User: What is the target?

Advisor: It is the chi subunit of DNA polymerase III from Sansalvadorimonas, or possibly one domain of it. The site spans strands, an adjoining helix and nearby loops. All structures and binding outcomes here come from computation, and none from measurement.

User: Here is the target sequence: MSPQVSFYILQDETLEARAWFACRLADKAWRNGVRTHLHVTNPKDVTALDSMLWSYREDSFLPHVNLDKHSTDTDTIPEPVTLGSSHDLLTSREGLLINLGDDIPKNLDSFERIAEVVVQEPSSLELARTRFRQYKERGMPPKHQKVGQPS

And the starting minibinder, our first reference: SSERRDLAWDLLARLIFSDDDEDARAALDRARELLEEALRDPDIDPEDARFWREFDRIIENAREGRFGAEDARRQ

Computed backbone of the complex, before any changes:
Amino acid sequence: MSPQVSFYILQDETLEARAWFACRLADKAWRNGVRTHLHVTNPKDVTALDSMLWSYREDSFLPHVNLDKHSTDTDTIPEPVTLGSSHDLLTSREGLLINLGDDIPKNLDSFERIAEVVVQEPSSLELARTRFRQYKERGMPPKHQKVGQPS
Amino acid sequence: SSERRDLAWDLLARLIFSDDDEDARAALDRARELLEEALRDPDIDPEDARFWREFDRIIENAREGRFGAEDARRQ
């Protein structure tokens, strides 16, 4: 019923590393047949993330659609991976939500899993702790997963 | 040394996410003790030493993210 929430704790100290890990997680999900949406807060960051998805590996061919640039109904998008900054587009997606935003997006119940990515940057850590508490308060108590070596 | 690294990561998770500030501070204190013990080992290999030096920065970042600058001056 409710999504399962996991916090991936990285050793890395930069927001760029957070985004790189998210791309690798989306690739792993795709290879396992799991549909994925990557959420960011700032529309400018969607463009940066889109570029990273095209280039995060030398031979990256991860099929994806930038929903901020496409005026389509999310129910009809065949691509296994989507990304965007709108909170309201998520109700038609299922599978994995990767949250790279500052806040928890709305309409989470369609997802089976939520992945939060945490880097060792103080401002980002403060926001991540706040989201962790908010998930608990919403009845989705998170578990944390330690990633000893970033990709 | 793998058991030490696993313990270090468990302490970090408590520092970041524990609901109890006293528990988080206890985790910080233990993490610092573990760091000091690891770096005092004269036989530590270079890769382990690099991990523990980076872990020092990671712990300080996590403390700042949770407790802010107020606690930095007491450490």
């Amino acid at each position: 019923m409710s999504p399962q929430v996991s916090f991936y704790i990285l050793q890395d100290e930069t927001l760029e590393a957070r985004a790189w890990f998210a791309c690798r997680l989306a690739d792993k999900a795709w290879r396992n047949g799991v549909r994925t949406h990557l959420h960011v807060t700032n529309p400018k960051d969607v463009t940066a993330l889109d570029s990273m998805l095209w280039s995060y590996r030398e031979d990256s061919f991860l099929p994806h659609v930038n929903l901020d640039k496409h005026s389509t109904d999310t129910d009809t998008i065949p691509e296994p991976v989507t990304l965007g900054s709108s909170h309201d587009l998520l109700t038609s997606r299922e599978g994995l939500l990767i949250n790279l935003g500052d806040d928890i997006p709305k309409n989470l119940d369609s997802f089976e899993r939520i992945a939060e990515v945490v880097v060792q940057e103080p401002s980002s850590l403060e926001l991540a702790r706040t989201r962790f508490r908010q998930y608990k308060e919403r009845g989705m108590p998170p578990k944390h997963q330690k990633v000893g070596q970033p990709s | 040394s793998s058991e030490r690294r696993d313990l270090a990561w468990d302490l970090l998770a408590r520092l970041i996410f524990s609901d109890d500030d006293e528990d988080a501070r206890a985790a910080l204190d233990r993490a610092r003790e573990l760091l000091e013990e690891a770096l005092r080992d004269p036989d530590i290999d270079p890769e382990d030493a690099r991990f523990w030096r980076e872990f020092d920065r990671i712990i300080e970042n996590a403390r700042e993210g949770r407790f802010g600058a107020e606690d930095a001056r007491r450490q």

What happens with the binder replacements D19Q and I58H?

Advisor: The calculation disfavors this mutant and cannot place it reliably. In the reference, the binder's loop residue D19 forms a salt bridge with target K136, and I58 in helix 3 rests against target Q11 and Q120. Losing the charge or introducing the ring could be responsible.

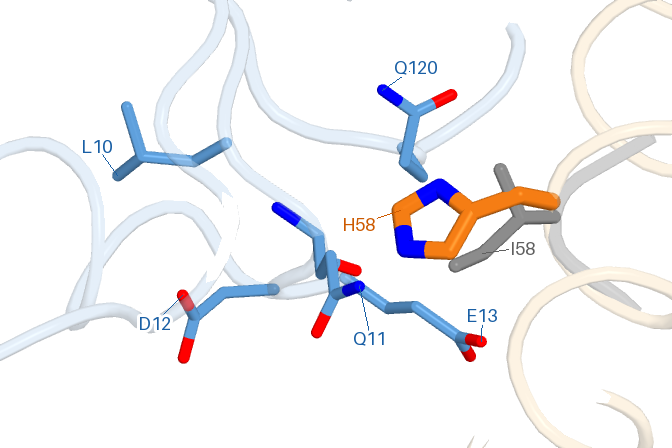
I58H overlaid on the reference pose near target Q11 and Q120, with the old side chain gray, the new one orange and target residues blue. Each close-up shows one of several predicted models, with close polar atoms joined by dashes; only those that persist from model to model count as bonds in the text.

User: What about E54Q?

Advisor: It comes out behind in the prediction, with no dependable pose. Binder E54, in helix 3, has no consistent target contact, so the contacts do not explain this.

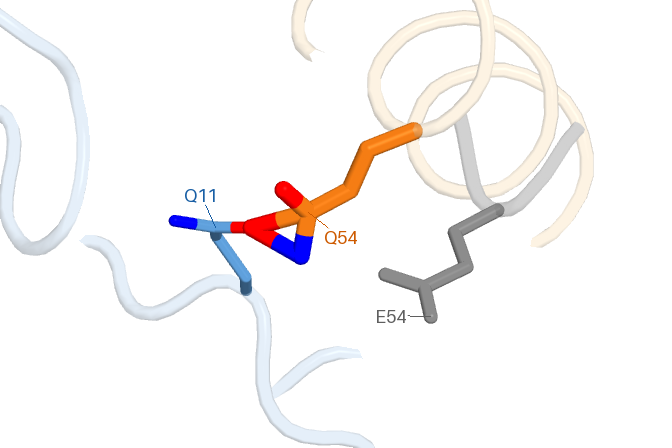
E54Q beside target Q11.

User: And L12V, F17V and I58V together?

Advisor: They are predicted to destabilize the complex greatly, leaving its arrangement uncertain. In helix 1, binder L12 grazes target I9 and Q120, while F17 nestles among target F7, I9, R129 and F132. All three positions shrink, probably leaving gaps, but their effects cannot be separated.

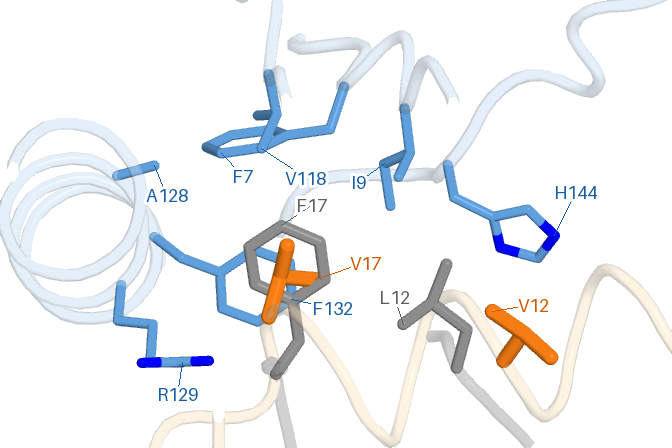
F17V and L12V with target F7, I9, R129 and F132.

User: How do F17Y and F51L fare?

Advisor: They fall far behind in the prediction, without a reliable pose. Tyrosine adds a hydroxyl that may suit F17's largely nonpolar surroundings poorly. Binder F51 in helix 3 only brushes target Q11, but its replacement could also contribute.

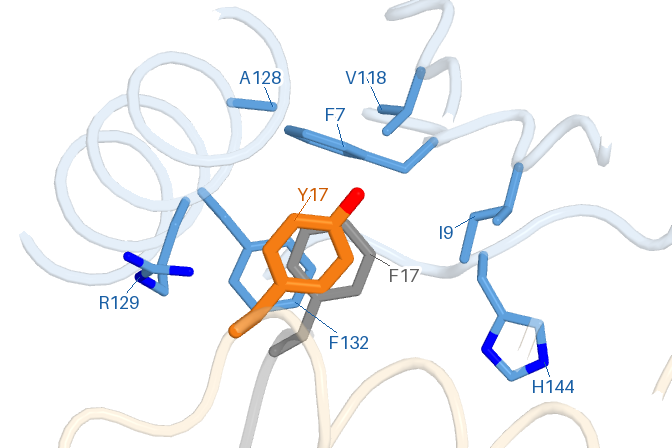
F17Y with target F7, I9, R129 and F132.

User: What does F17S do alone?

Advisor: It is strongly disfavored by the calculation, and no convincing pose emerges. This isolates binder position 17: a small, polar serine presumably cannot replace the ring's burial against target F7, I9 and F132.

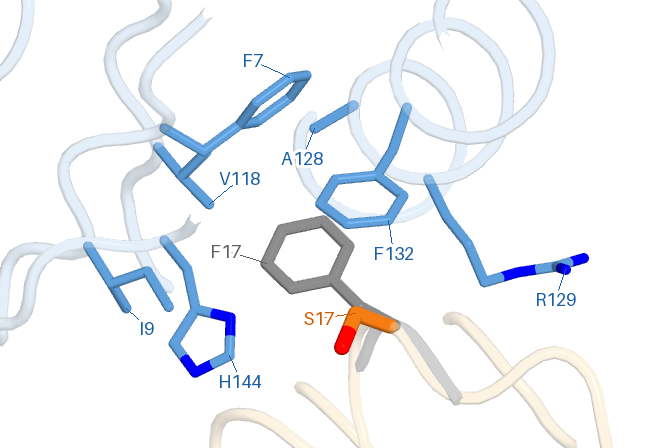
F17S overlaid on the reference pose near target F7, I9 and F132.

User: And N61E?

Advisor: It is predicted to destabilize the complex, with the placement unresolved. Binder N61 in helix 3 lies against target Q120 and P122 and hydrogen-bonds to the Q120 backbone. Glutamate lacks asparagine's hydrogen-bond donor and brings negative charge near target E13, either of which could hurt.

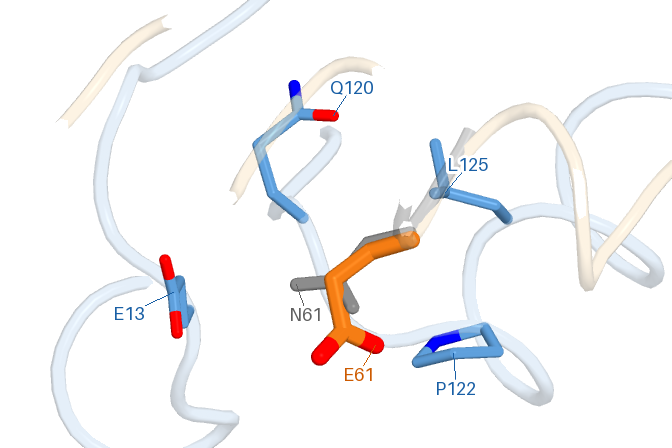
N61E overlaid on the reference pose near target E13, Q120 and P122.

User: What about A13I with I58N?

Advisor: This mutant comes out ahead in the prediction and becomes the reference. In helix 1, binder A13 touches only target H144, whereas isoleucine also reaches I9 and K146. Binder N58 keeps its predecessor's contacts with target Q11 and Q120 and adds hydrogen bonds to Q11's backbone and side chain. Elsewhere, binder F17 gains contact with target A128, and binder R57 settles against its salt-bridge partner, target E13. Fuller packing and polar pairing may both help.

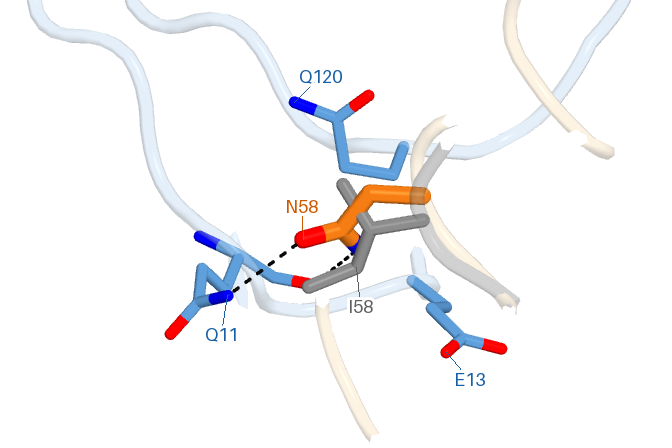
I58N with target Q11, E13 and Q120.

User: How about I13Y, E54T and F55L?

Advisor: The calculation disfavors them. Binder Y13 keeps target I9 and H144 but trades K146 for F132. Binder T54 meets target Q11 more closely than E54 does, while position 55 skims it before and after. Binder D10 loses its salt bridge to target K146, and binder R57 its packing against target E13. These losses may outweigh the gains.

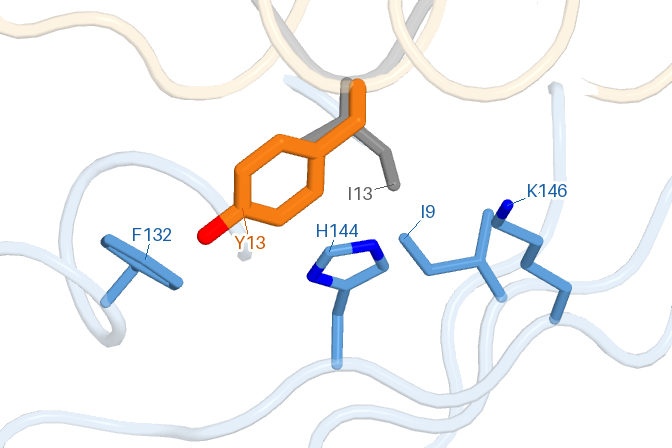
I13Y with target I9, F132, H144 and K146.

User: And I13L with R66N?

Advisor: The pair comes out far behind in the prediction, with no trustworthy pose. Leucine branches differently and may fit target I9, H144 and K146 less well. Binder R66 in helix 3 leans on target R129 despite their like charges, and the shorter asparagine may forfeit that contact. Neither is tested alone.

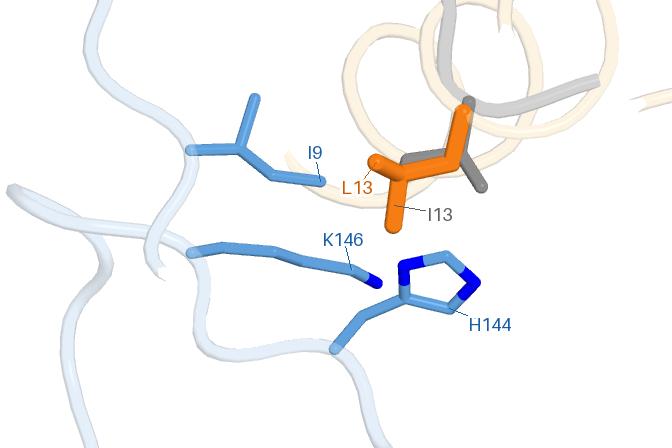
I13L overlaid on the reference pose near target I9, H144 and K146.

User: What does E64W do?

Advisor: It is predicted to destabilize the complex. Binder position 64 in helix 3 lies against target P122 either way, so the larger ring finds no new partner. The contacts give no clear reason for the decline.

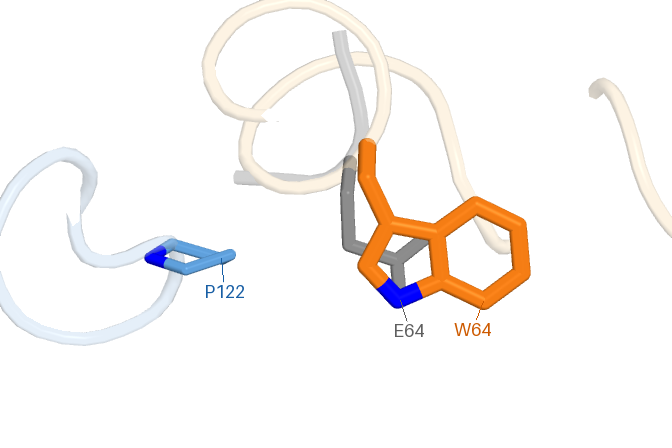
E64W beside target P122.

User: And A62Y?

Advisor: The calculation heavily disfavors it and yields no reliable pose. Binder A62 in helix 3 makes only glancing contact with target L125, and there may be too little room for a rigid aromatic ring.

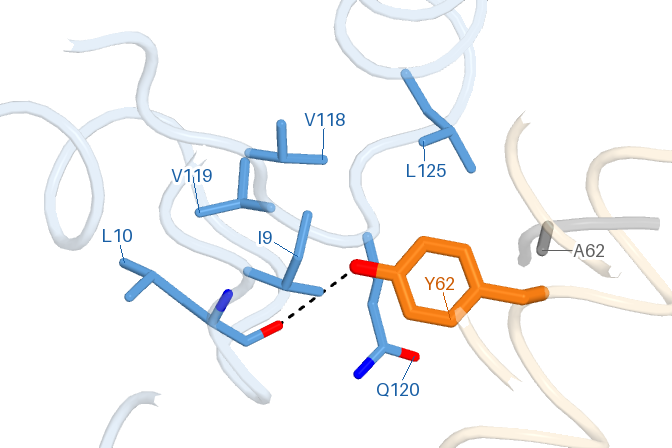
A62Y with target V118, Q120 and L125.

User: What about G65A?

Advisor: It is favored by the calculation and becomes the reference. Binder G65 in helix 3 just skirts target P122, E126 and R129, while alanine sits against P122 and L125. Binder N61 also gains a hydrogen bond to target E13. The methyl probably fills a small nonpolar gap, and alanine generally steadies a helix better than glycine.

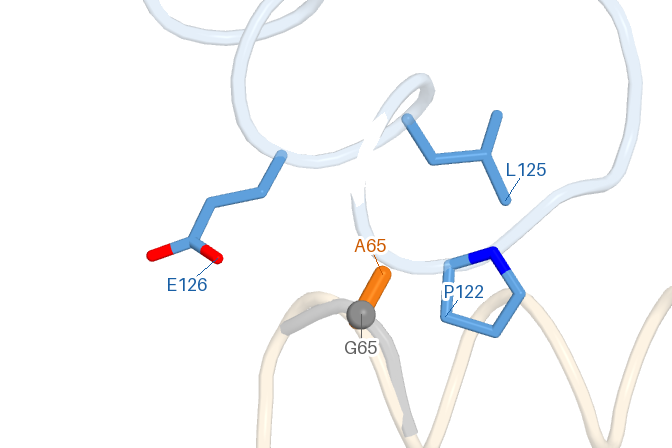
G65A with target P122, L125 and E126.

User: How do E36A, E54Q and E64L fare?

Advisor: Together they are predicted to stabilize the complex, and all carry into the new reference. Binder position 36 in helix 2 has no lasting target contact before or after, and L64 touches target P122 as E64 does. The visible change is at binder position 54. Glutamate only brushes target Q11 and Q149, whereas glutamine lies against Q11 and hydrogen-bonds to its backbone and to target E13. E54Q alone is disfavored in the starting design, so any benefit may depend on neighbors such as binder N58, or the gain may come from the accompanying replacements.

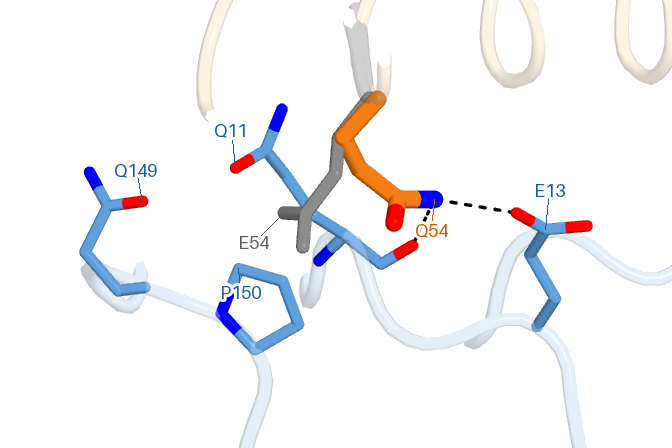
E54Q with target Q11, E13 and Q149.

User: And D6E with L7R?

Advisor: The prediction is about level, so the reference stays. In helix 1, binder D6 grazes target K146, and glutamate adds only a faint touch of Q149. Neither leucine nor arginine at binder position 7 engages the target consistently.

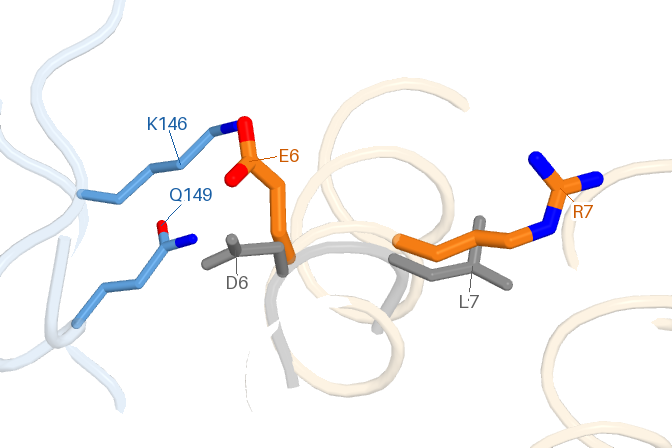
D6E and L7R with target K146 and Q149.

User: What about D6E alone?

Advisor: It leaves the calculated outcome essentially unchanged and is not kept. Binder E6 again only skims target K146 and Q149, suggesting that both this position and position 7 are peripheral.

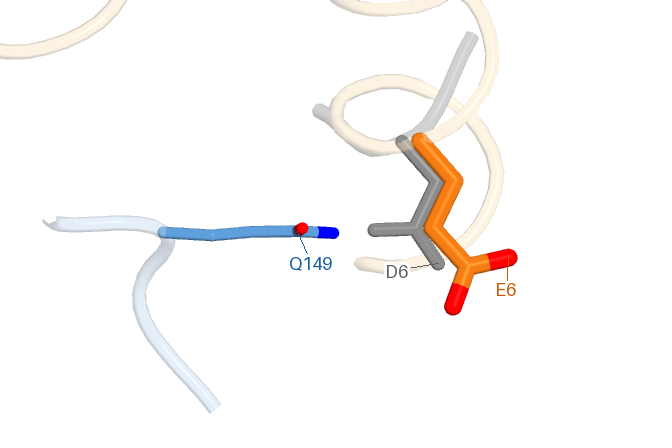
D6E beside target Q149.

User: And A62Q with R66L?

Advisor: This mutant comes out behind in the prediction, despite new contacts. Binder Q62 hydrogen-bonds to target Q120 and presses against L125, while L66 replaces the like-charge pairing with packing against target R129. Binder I16 gains target I9, and the backbone of binder S18 bonds to R129. However, binder I13, I16 and F17 lose their contacts with target I9, L125 and R129, respectively. The gains in helix 3 may come at the cost of helix 1's seating.

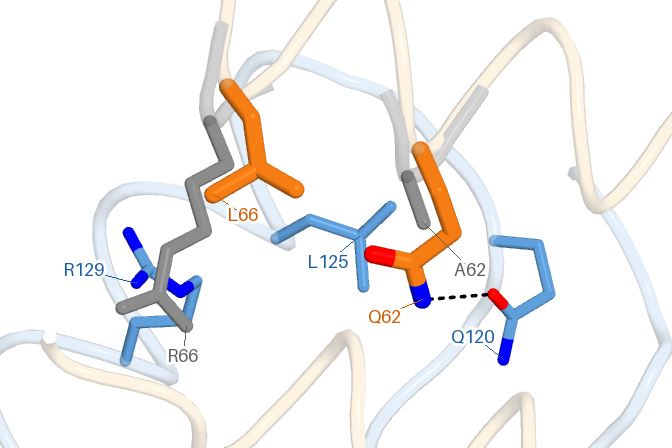
A62Q and R66L with target Q120, L125 and R129.

User: Which design is best overall?

Advisor: The reference carrying A13I, E36A, E54Q, I58N, E64L and G65A comes out far ahead of the start in the prediction, with a confidently modelled interface.

Its sequence is: SSERRDLAWDLLIRLIFSDDDEDARAALDRARELLAEALRDPDIDPEDARFWRQFDRNIENARLARFGAEDARRQ

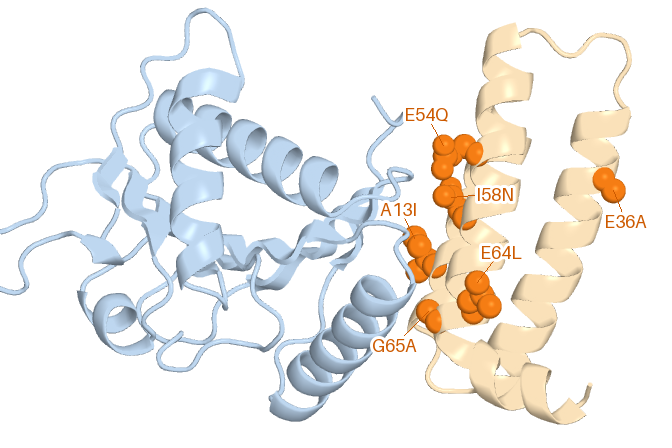
The final complex, with the target pale blue, the binder pale orange and side chains that differ from the start as orange spheres.

User: What does this target want from a binder?

Advisor: The predictions favor a nonpolar core on binder helix 1: phenylalanine at 17 against target F7, R129, F132 and H144, isoleucine at 13 against target I9, H144 and K146, and W9 and I16 alongside. Binder D10, D19 and R57 retain salt bridges to target K146, K136 and E13, though none is tested alone.

On helix 3, they favor neutral amides at binder positions 54, 58 and 61, bonding to target Q11, E13 and Q120, with Q54 and N58 supported only in combinations. Alanine suits binder position 65 beside target P122 and L125, and leucine is accommodated at 64.

The clearest things to avoid in the binder are serine at 17, glutamate at 61, tyrosine at 62 and tryptophan at 64. Every mutant replacing F17, I13 or R66 is disfavored, so the predictions support keeping them, even with R66 near a like charge.